The target was a YecA family protein from Methylothermaceae.

Target sequence: MTKADAYTEFDAALAAAGRPCSAAEAHGLWSGLLCGDVNVPADRAIAALDDEPAVEAGVAGRLRPLFAATRKALEDDSLGFQPLLPDDETPLPDRAQALAQWCQGFLYGLGLSGRQSWPAQIQEILRDFQAIAQLNPDAEGEEDERAFAELVEYLRVGTQLIFAEGLLEDEREAGNES

Starting binder sequence: MSFREIRKELLERMLERLKDKLEKETDPEEKERIKKLIEAIEEFLENPDRFGVVLKEYIAILMEEIRRRRR

A model of the two together, with the target as the first chain:
């Protein structure tokens, strides 16, 4: 399945599930939630997409595999996690909007995770995510095309660093239980 | 915010993070790598066309940080 197919499939699954968010926003939200709580149940993650606990079993069935894939990508030692965004054939303004939506979702999902403190380095990365969440989608030209690709790469690596920090803290807490 | 404004803010925060990292770093080879990146960022704040070069090097530092956390 190509990247373009994955975005379209995710977006269609959300629409079929009655969720008003875009694929970018949903993937961002799940990524943020997982960074703060890797063990979050799929049904909680699905319910978080529209702040309403109205998840019918058949509706959730299409979304659970997508959540499982998101968790697996973050957990995989290959560091193969990718933000889910429209492909390069999508007009730049729409890609820029999706980039902002991904970050907006990420920050919201991280807040829902309940983790309240992060090391200073992570806090600075989150401020960068906050800036990208405010991106104006009026974008054009080769310079903005390059900037889009650069920021996507930053999100890819920044998210994985935040995830790794969350796992490390969980290990420290588990080691102290005895 | 435009892409240009966001890139500038990221560079400014990268600069502050790298200056802090430099002060705490003890490995001479790593100190030199960080120092050169700081100098590049200070030059590139006047020439945003070079943002991608700076970002690539900064990402390499972050990848090392990820690997360290996963050990």

All structures and binding outcomes described here were computed, and none was tested experimentally.

## Trial 1: Ile6Arg

When it came to Ile6Arg, predicted binding became much worse. In the binder's first helix, Ile6 had rested against the target's Ala131, Ile132, Leu135 and Leu151. The variant could not be placed reliably, probably because this hydrophobic patch offered nothing to compensate a buried charge.

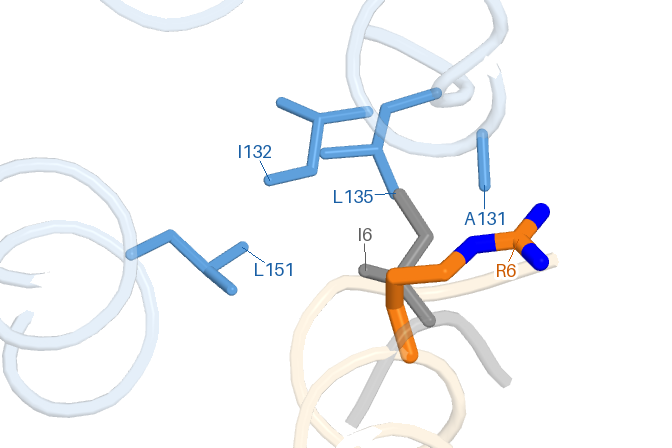
Ile6Arg beside target Ala131, Ile132, Leu135 and Leu151, with the old side chain gray, the new one orange and target residues blue. Here and below, any dashes link polar atoms that lie close in one sampled model; the discussion ignores those that don't recur across predictions.

## Trial 2: Arg4Asn, Arg7His and Leu10His

With Arg4Asn, Arg7His and Leu10His made together, binding was expected to be far poorer. Both arginines had formed salt bridges with target Glu143, Arg7 also reaching Glu150, while Leu10 had lain against target Asp128 and Tyr154. No dependable binding arrangement emerged. Lost charge pairing and lost hydrophobic contact were both plausible causes, but could not be separated.

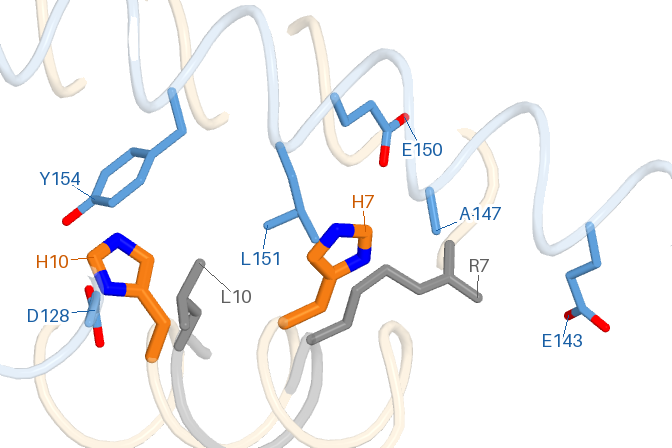
Arg7His and Leu10His near target Asp128, Glu143, Glu150 and Tyr154.

## Trial 3: Phe3Glu

Once the binder took on Phe3Glu, its predicted engagement was severely impaired. Phe3 had occupied a largely nonpolar site formed by target Ala96, Leu135, Ala139, Asp144, Ala147, Phe148 and Leu151. The variant's placement was uncertain, but a carboxylate there would presumably have been costly to bury and repelled by target Asp144.

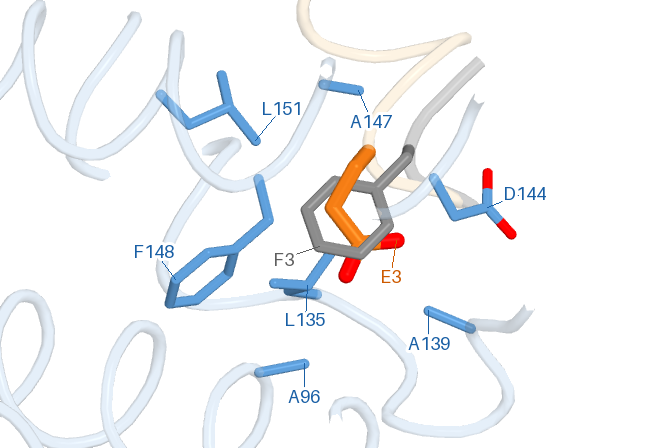
Phe3Glu among target Ala96, Leu135, Asp144, Phe148 and Leu151.

## Trial 4: Phe3Leu

For the Phe3Leu variant, the interface was predicted to bind better. Leu3 retained contact with target Ala96, Asp144 and Phe148, relinquished the ring's other partners and reached Leu92. The binder shifted: its Arg4 gained hydrogen bonds to target Glu140 and Asp144, while its Met1 left target Ala131 and Gln134. A smaller, still hydrophobic side chain may have allowed the helix to seat more favorably. This variant became the parent sequence.

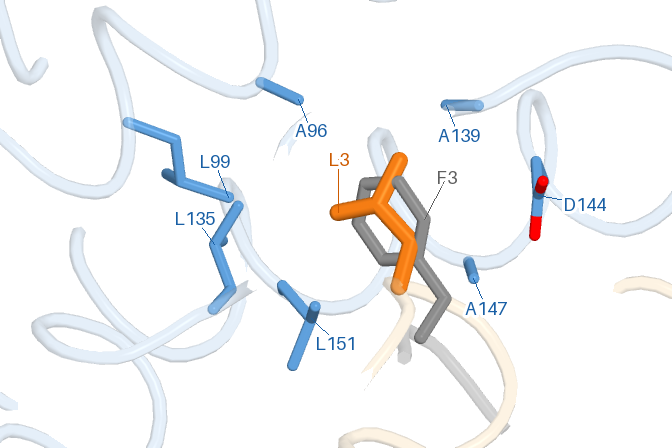
Phe3Leu among target Ala96, Leu135, Asp144, Ala147 and Leu151.

## Trial 5: Ile59Met

As for Ile59Met, predicted binding fell sharply. In the shifted complex, Ile59 of the binder's third helix sat against target Ile125, Tyr154, Val157, Gly158 and Leu161. Methionine kept all but Gly158, and the binder's Arg4 lost its new hydrogen bonds. The compact, branched isoleucine may have fitted this surface better than a longer, flexible chain.

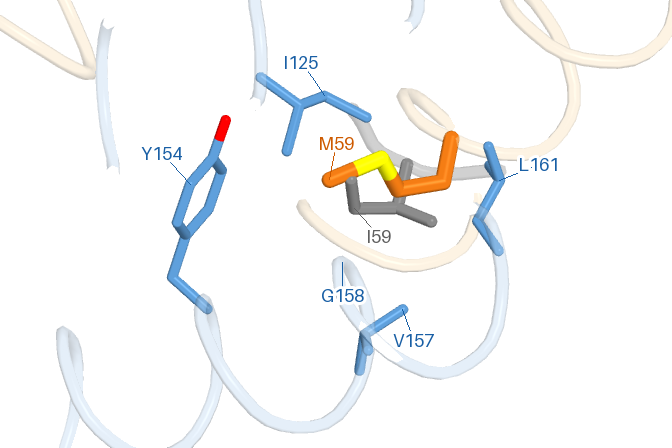
Ile59Met against target Ile125, Tyr154, Val157, Gly158 and Leu161.

## Trial 6: Gly52Leu, Leu55Met and Met63Ala

With Gly52Leu, Leu55Met and Met63Ala introduced, binding was expected to be better. Binder loop position 52 only grazed target Glu150, before and after. In the third helix, Met55 added target Glu153 to leucine's contacts with Glu150 and Tyr154, and Ala63 maintained contact with target Leu161. The binder's Arg7 also no longer lay close to the like-charged target Arg146. No single substitution could be credited, and all three entered the parent sequence.

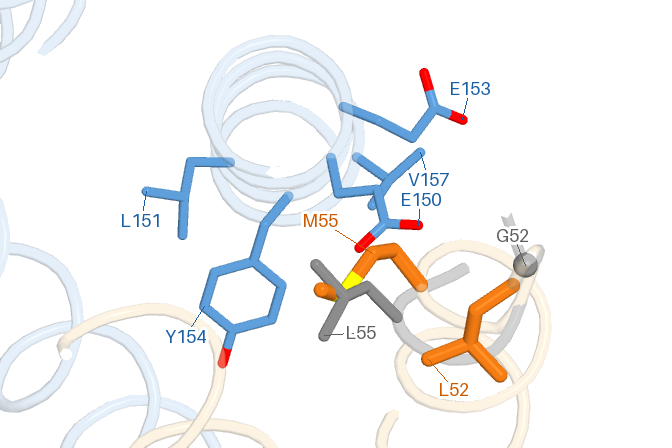
Leu55Met and Gly52Leu near target Glu150, Glu153 and Tyr154.

## Trial 7: Arg17Glu

When the binder acquired Arg17Glu, its modelled engagement was greatly weakened. Arg17, in the first helix, had formed salt bridges with target Glu124 and Asp128. Glutamate lost these and placed a negative charge near Glu124, suggesting that attraction had given way to repulsion.

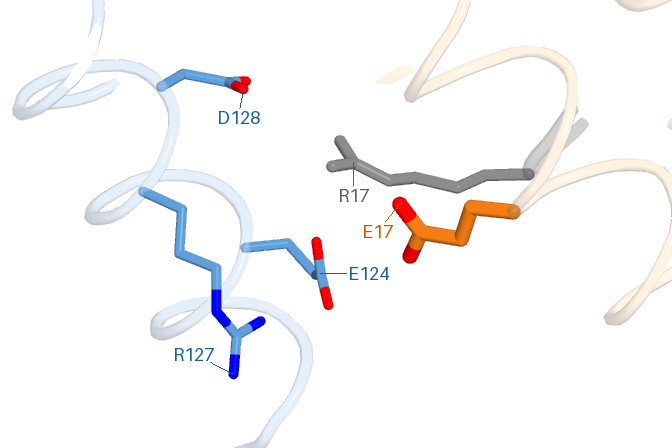
Arg17Glu beside target Glu124, Arg127 and Asp128.

## Trial 8: Met1Pro, Ile41Thr and Ile59Met

For the variant combining Met1Pro, Ile41Thr and Ile59Met, the interface was predicted to bind far worse. Pro1 preserved a backbone hydrogen bond to target Asn136, and position 41, in the binder's second helix, made no lasting target contact with either residue. Met59 lost target Gly158 and Leu161, making it the likeliest cause given trial 5.

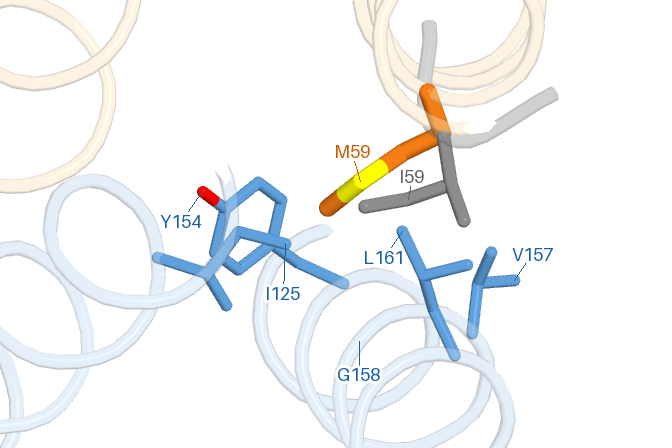
Ile59Met near target Ile125, Tyr154, Val157, Gly158 and Leu161.

## Trial 9: Ile59Met

When it came to Ile59Met alone in the current parent sequence, predicted binding became much worse. Contact with target Gly158 and Leu161 again disappeared, and the binder's Arg7 and Met55 no longer leaned on target Glu150. This substitution was thus sufficient for a large loss, implying that shape mattered here as well as hydrophobicity.

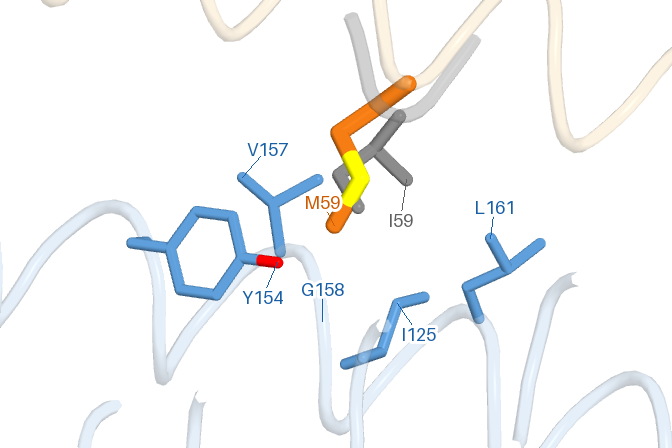
Ile59Met alongside target Ile125, Tyr154, Val157, Gly158 and Leu161.

## Trial 10: Asp49Lys, Ile66Tyr and Arg69His

With Asp49Lys, Ile66Tyr and Arg69His in place, binding was expected to be far poorer. Binder loop position 49 kept its backbone hydrogen bond to target Arg146, while His69 lost a marginal contact with target Gln121. Late in the third helix, Ile66 had nestled among target Pro119, Gln121, Ile122 and Glu165, but tyrosine retained only Pro119. The ring may have been too bulky, although its effect was not isolated.

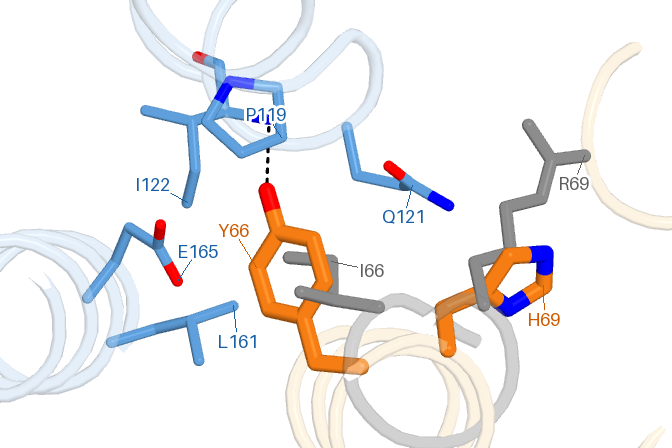
Ile66Tyr and Arg69His near target Pro119, Gln121, Ile122 and Glu165.

## Trial 11: Ile6Arg, Met55Lys and Ile66Thr

Once the binder took on Ile6Arg, Met55Lys and Ile66Thr, its predicted engagement was severely impaired. Three nonpolar side chains that had touched the target became charged or polar, and no reliable complex resulted. Ile6Arg alone had done the same in trial 1, so little could be inferred about the other two.

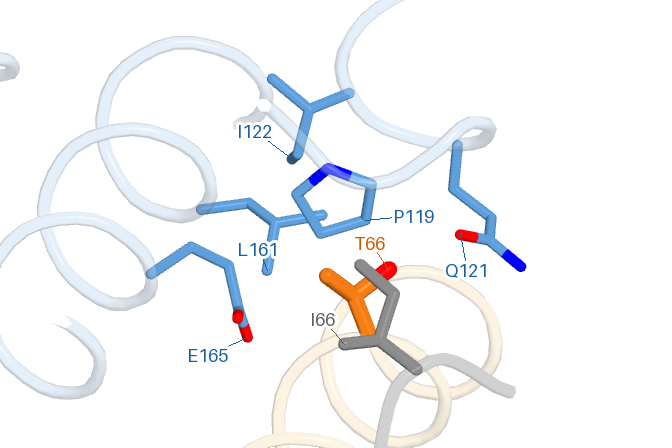
Ile66Thr near target Pro119, Gln121, Ile122 and Glu165, with the variant laid onto the earlier design's pose.

## Trial 12: Ile66Leu

For the Ile66Leu variant, the interface was predicted to bind about as well as before. Leucine kept all of isoleucine's partners and added target Leu161, while the binder's Met55 lost target Glu153. The site apparently accepted either aliphatic isomer, and the parent sequence retained Ile66.

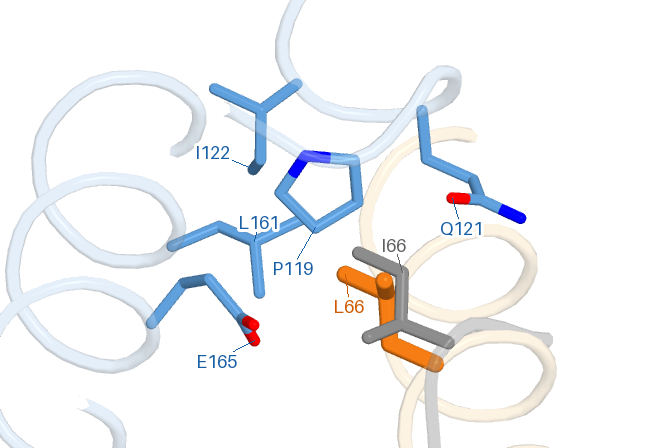
Ile66Leu among target Pro119, Gln121, Ile122, Leu161 and Glu165.

## Trial 13: Tyr58Leu, Ile66Thr and Arg69Leu

As for Tyr58Leu, Ile66Thr and Arg69Leu together, predicted binding dropped steeply. In the third helix, Leu58 lost tyrosine's contact with target Tyr154, and Thr66 exchanged isoleucine's packing for a hydrogen bond to target Gln121. Position 69 still only brushed that glutamine. Reduced packing at 58, 66 or both probably outweighed the new bond.

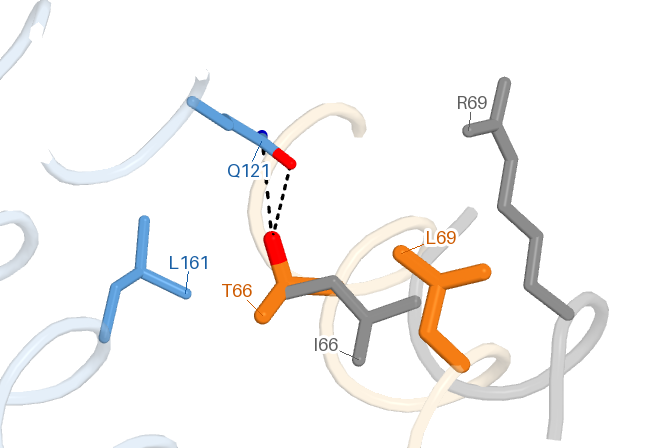
Ile66Thr and Arg69Leu near target Gln121 and Leu161, with the old binder laid onto the new pose.

## Trial 14: Leu3Thr, Met14Glu and Arg70Tyr

With Leu3Thr, Met14Glu and Arg70Tyr made, binding was expected to be much poorer. Leu3 had occupied the site around target Ala96 and Phe148, Met14 had touched target Tyr154, and Arg70 had formed a salt bridge with target Glu165. The variant could not be positioned with confidence, and disruption of any of these interactions might have been responsible.

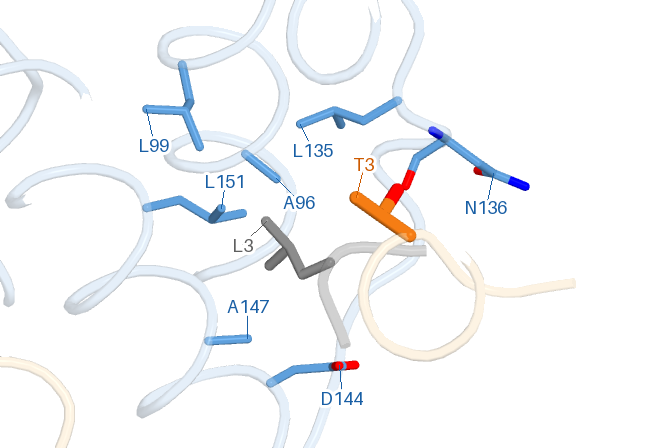
Leu3Thr near target Ala96, Leu99, Leu135 and Asp144, with the variant laid onto the earlier design's pose.

## Trial 15: Met1Pro, Lys8Gln and Lys56Tyr

When the binder acquired Met1Pro, Lys8Gln and Lys56Tyr, its modelled engagement was essentially preserved. Pro1 kept the backbone bond to target Asn136, and position 8 had no persistent target contact before or after. Tyr56 maintained contact with target Val157 and added a hydrogen bond to Glu153. Losses elsewhere, including the salt bridge from binder Arg4 to target Glu143, may have offset this gain. The parent sequence was unchanged.

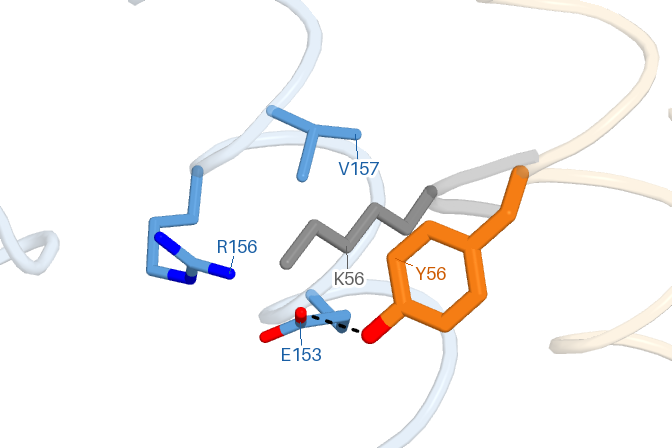
Lys56Tyr beside target Glu153, Arg156 and Val157.

## Trial 16: Tyr58Ile

For the Tyr58Ile variant, the interface was predicted to bind far worse. Like leucine in trial 13, isoleucine failed to hold contact with target Tyr154, suggesting that the aromatic ring's reach mattered. Farther away, the binder's Leu3 lost target Leu92 and its Arg4 lost hydrogen bonds to target Glu140 and Asp144.

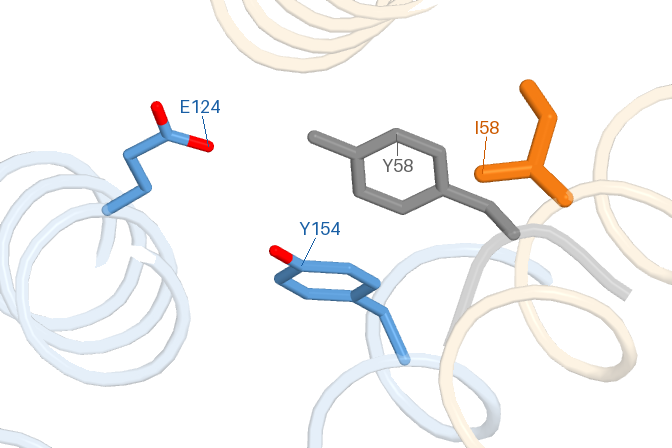
Tyr58Ile near target Glu124 and Tyr154.

## What the predictions favored

The best design came from trial 6 and carried Phe3Leu, Gly52Leu, Leu55Met and Met63Ala. It was predicted to bind far better than the starting binder, through a confidently modelled interface.

Final binder sequence: MSLREIRKELLERMLERLKDKLEKETDPEEKERIKKLIEAIEEFLENPDRFLVVMKEYIAILAEEIRRRRR

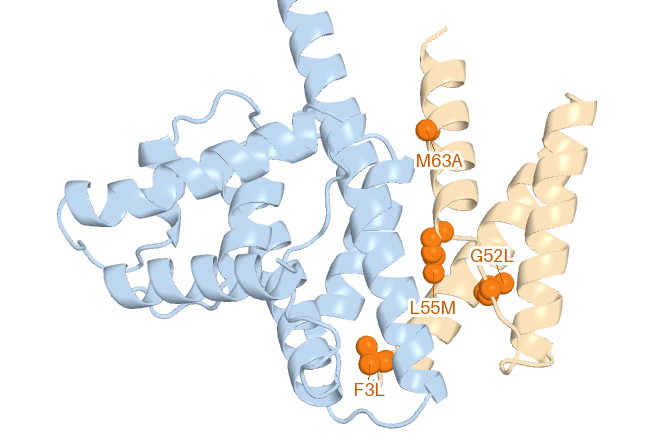
The final complex, with the target pale blue, the binder pale orange and side chains differing from the start shown as orange spheres.

The binder's first and third helices carried the interface. The predictions favored aliphatic side chains against the target's hydrophobic patches: leucine over phenylalanine at binder position 3, isoleucine at 6 and 59, and isoleucine or leucine at 66. They also favored tyrosine at 58, against target Tyr154, which the binder's Leu10, Met14 and Met55 touched as well.

The acidic surface around these patches appeared to call for positive charge. The evidence was clearest for binder Arg17, opposite target Glu124 and Asp128. Binder Arg4, Arg7 and Arg70 also formed salt bridges but were changed only in combination. Likewise, Leu52, Met55 and Ala63 were supported only as a set.

The changes to avoid, according to the predictions, were glutamate at binder position 3 or 17, arginine at 6, methionine at 59, an aliphatic replacement for Tyr58 and, less certainly, tyrosine or threonine at 66.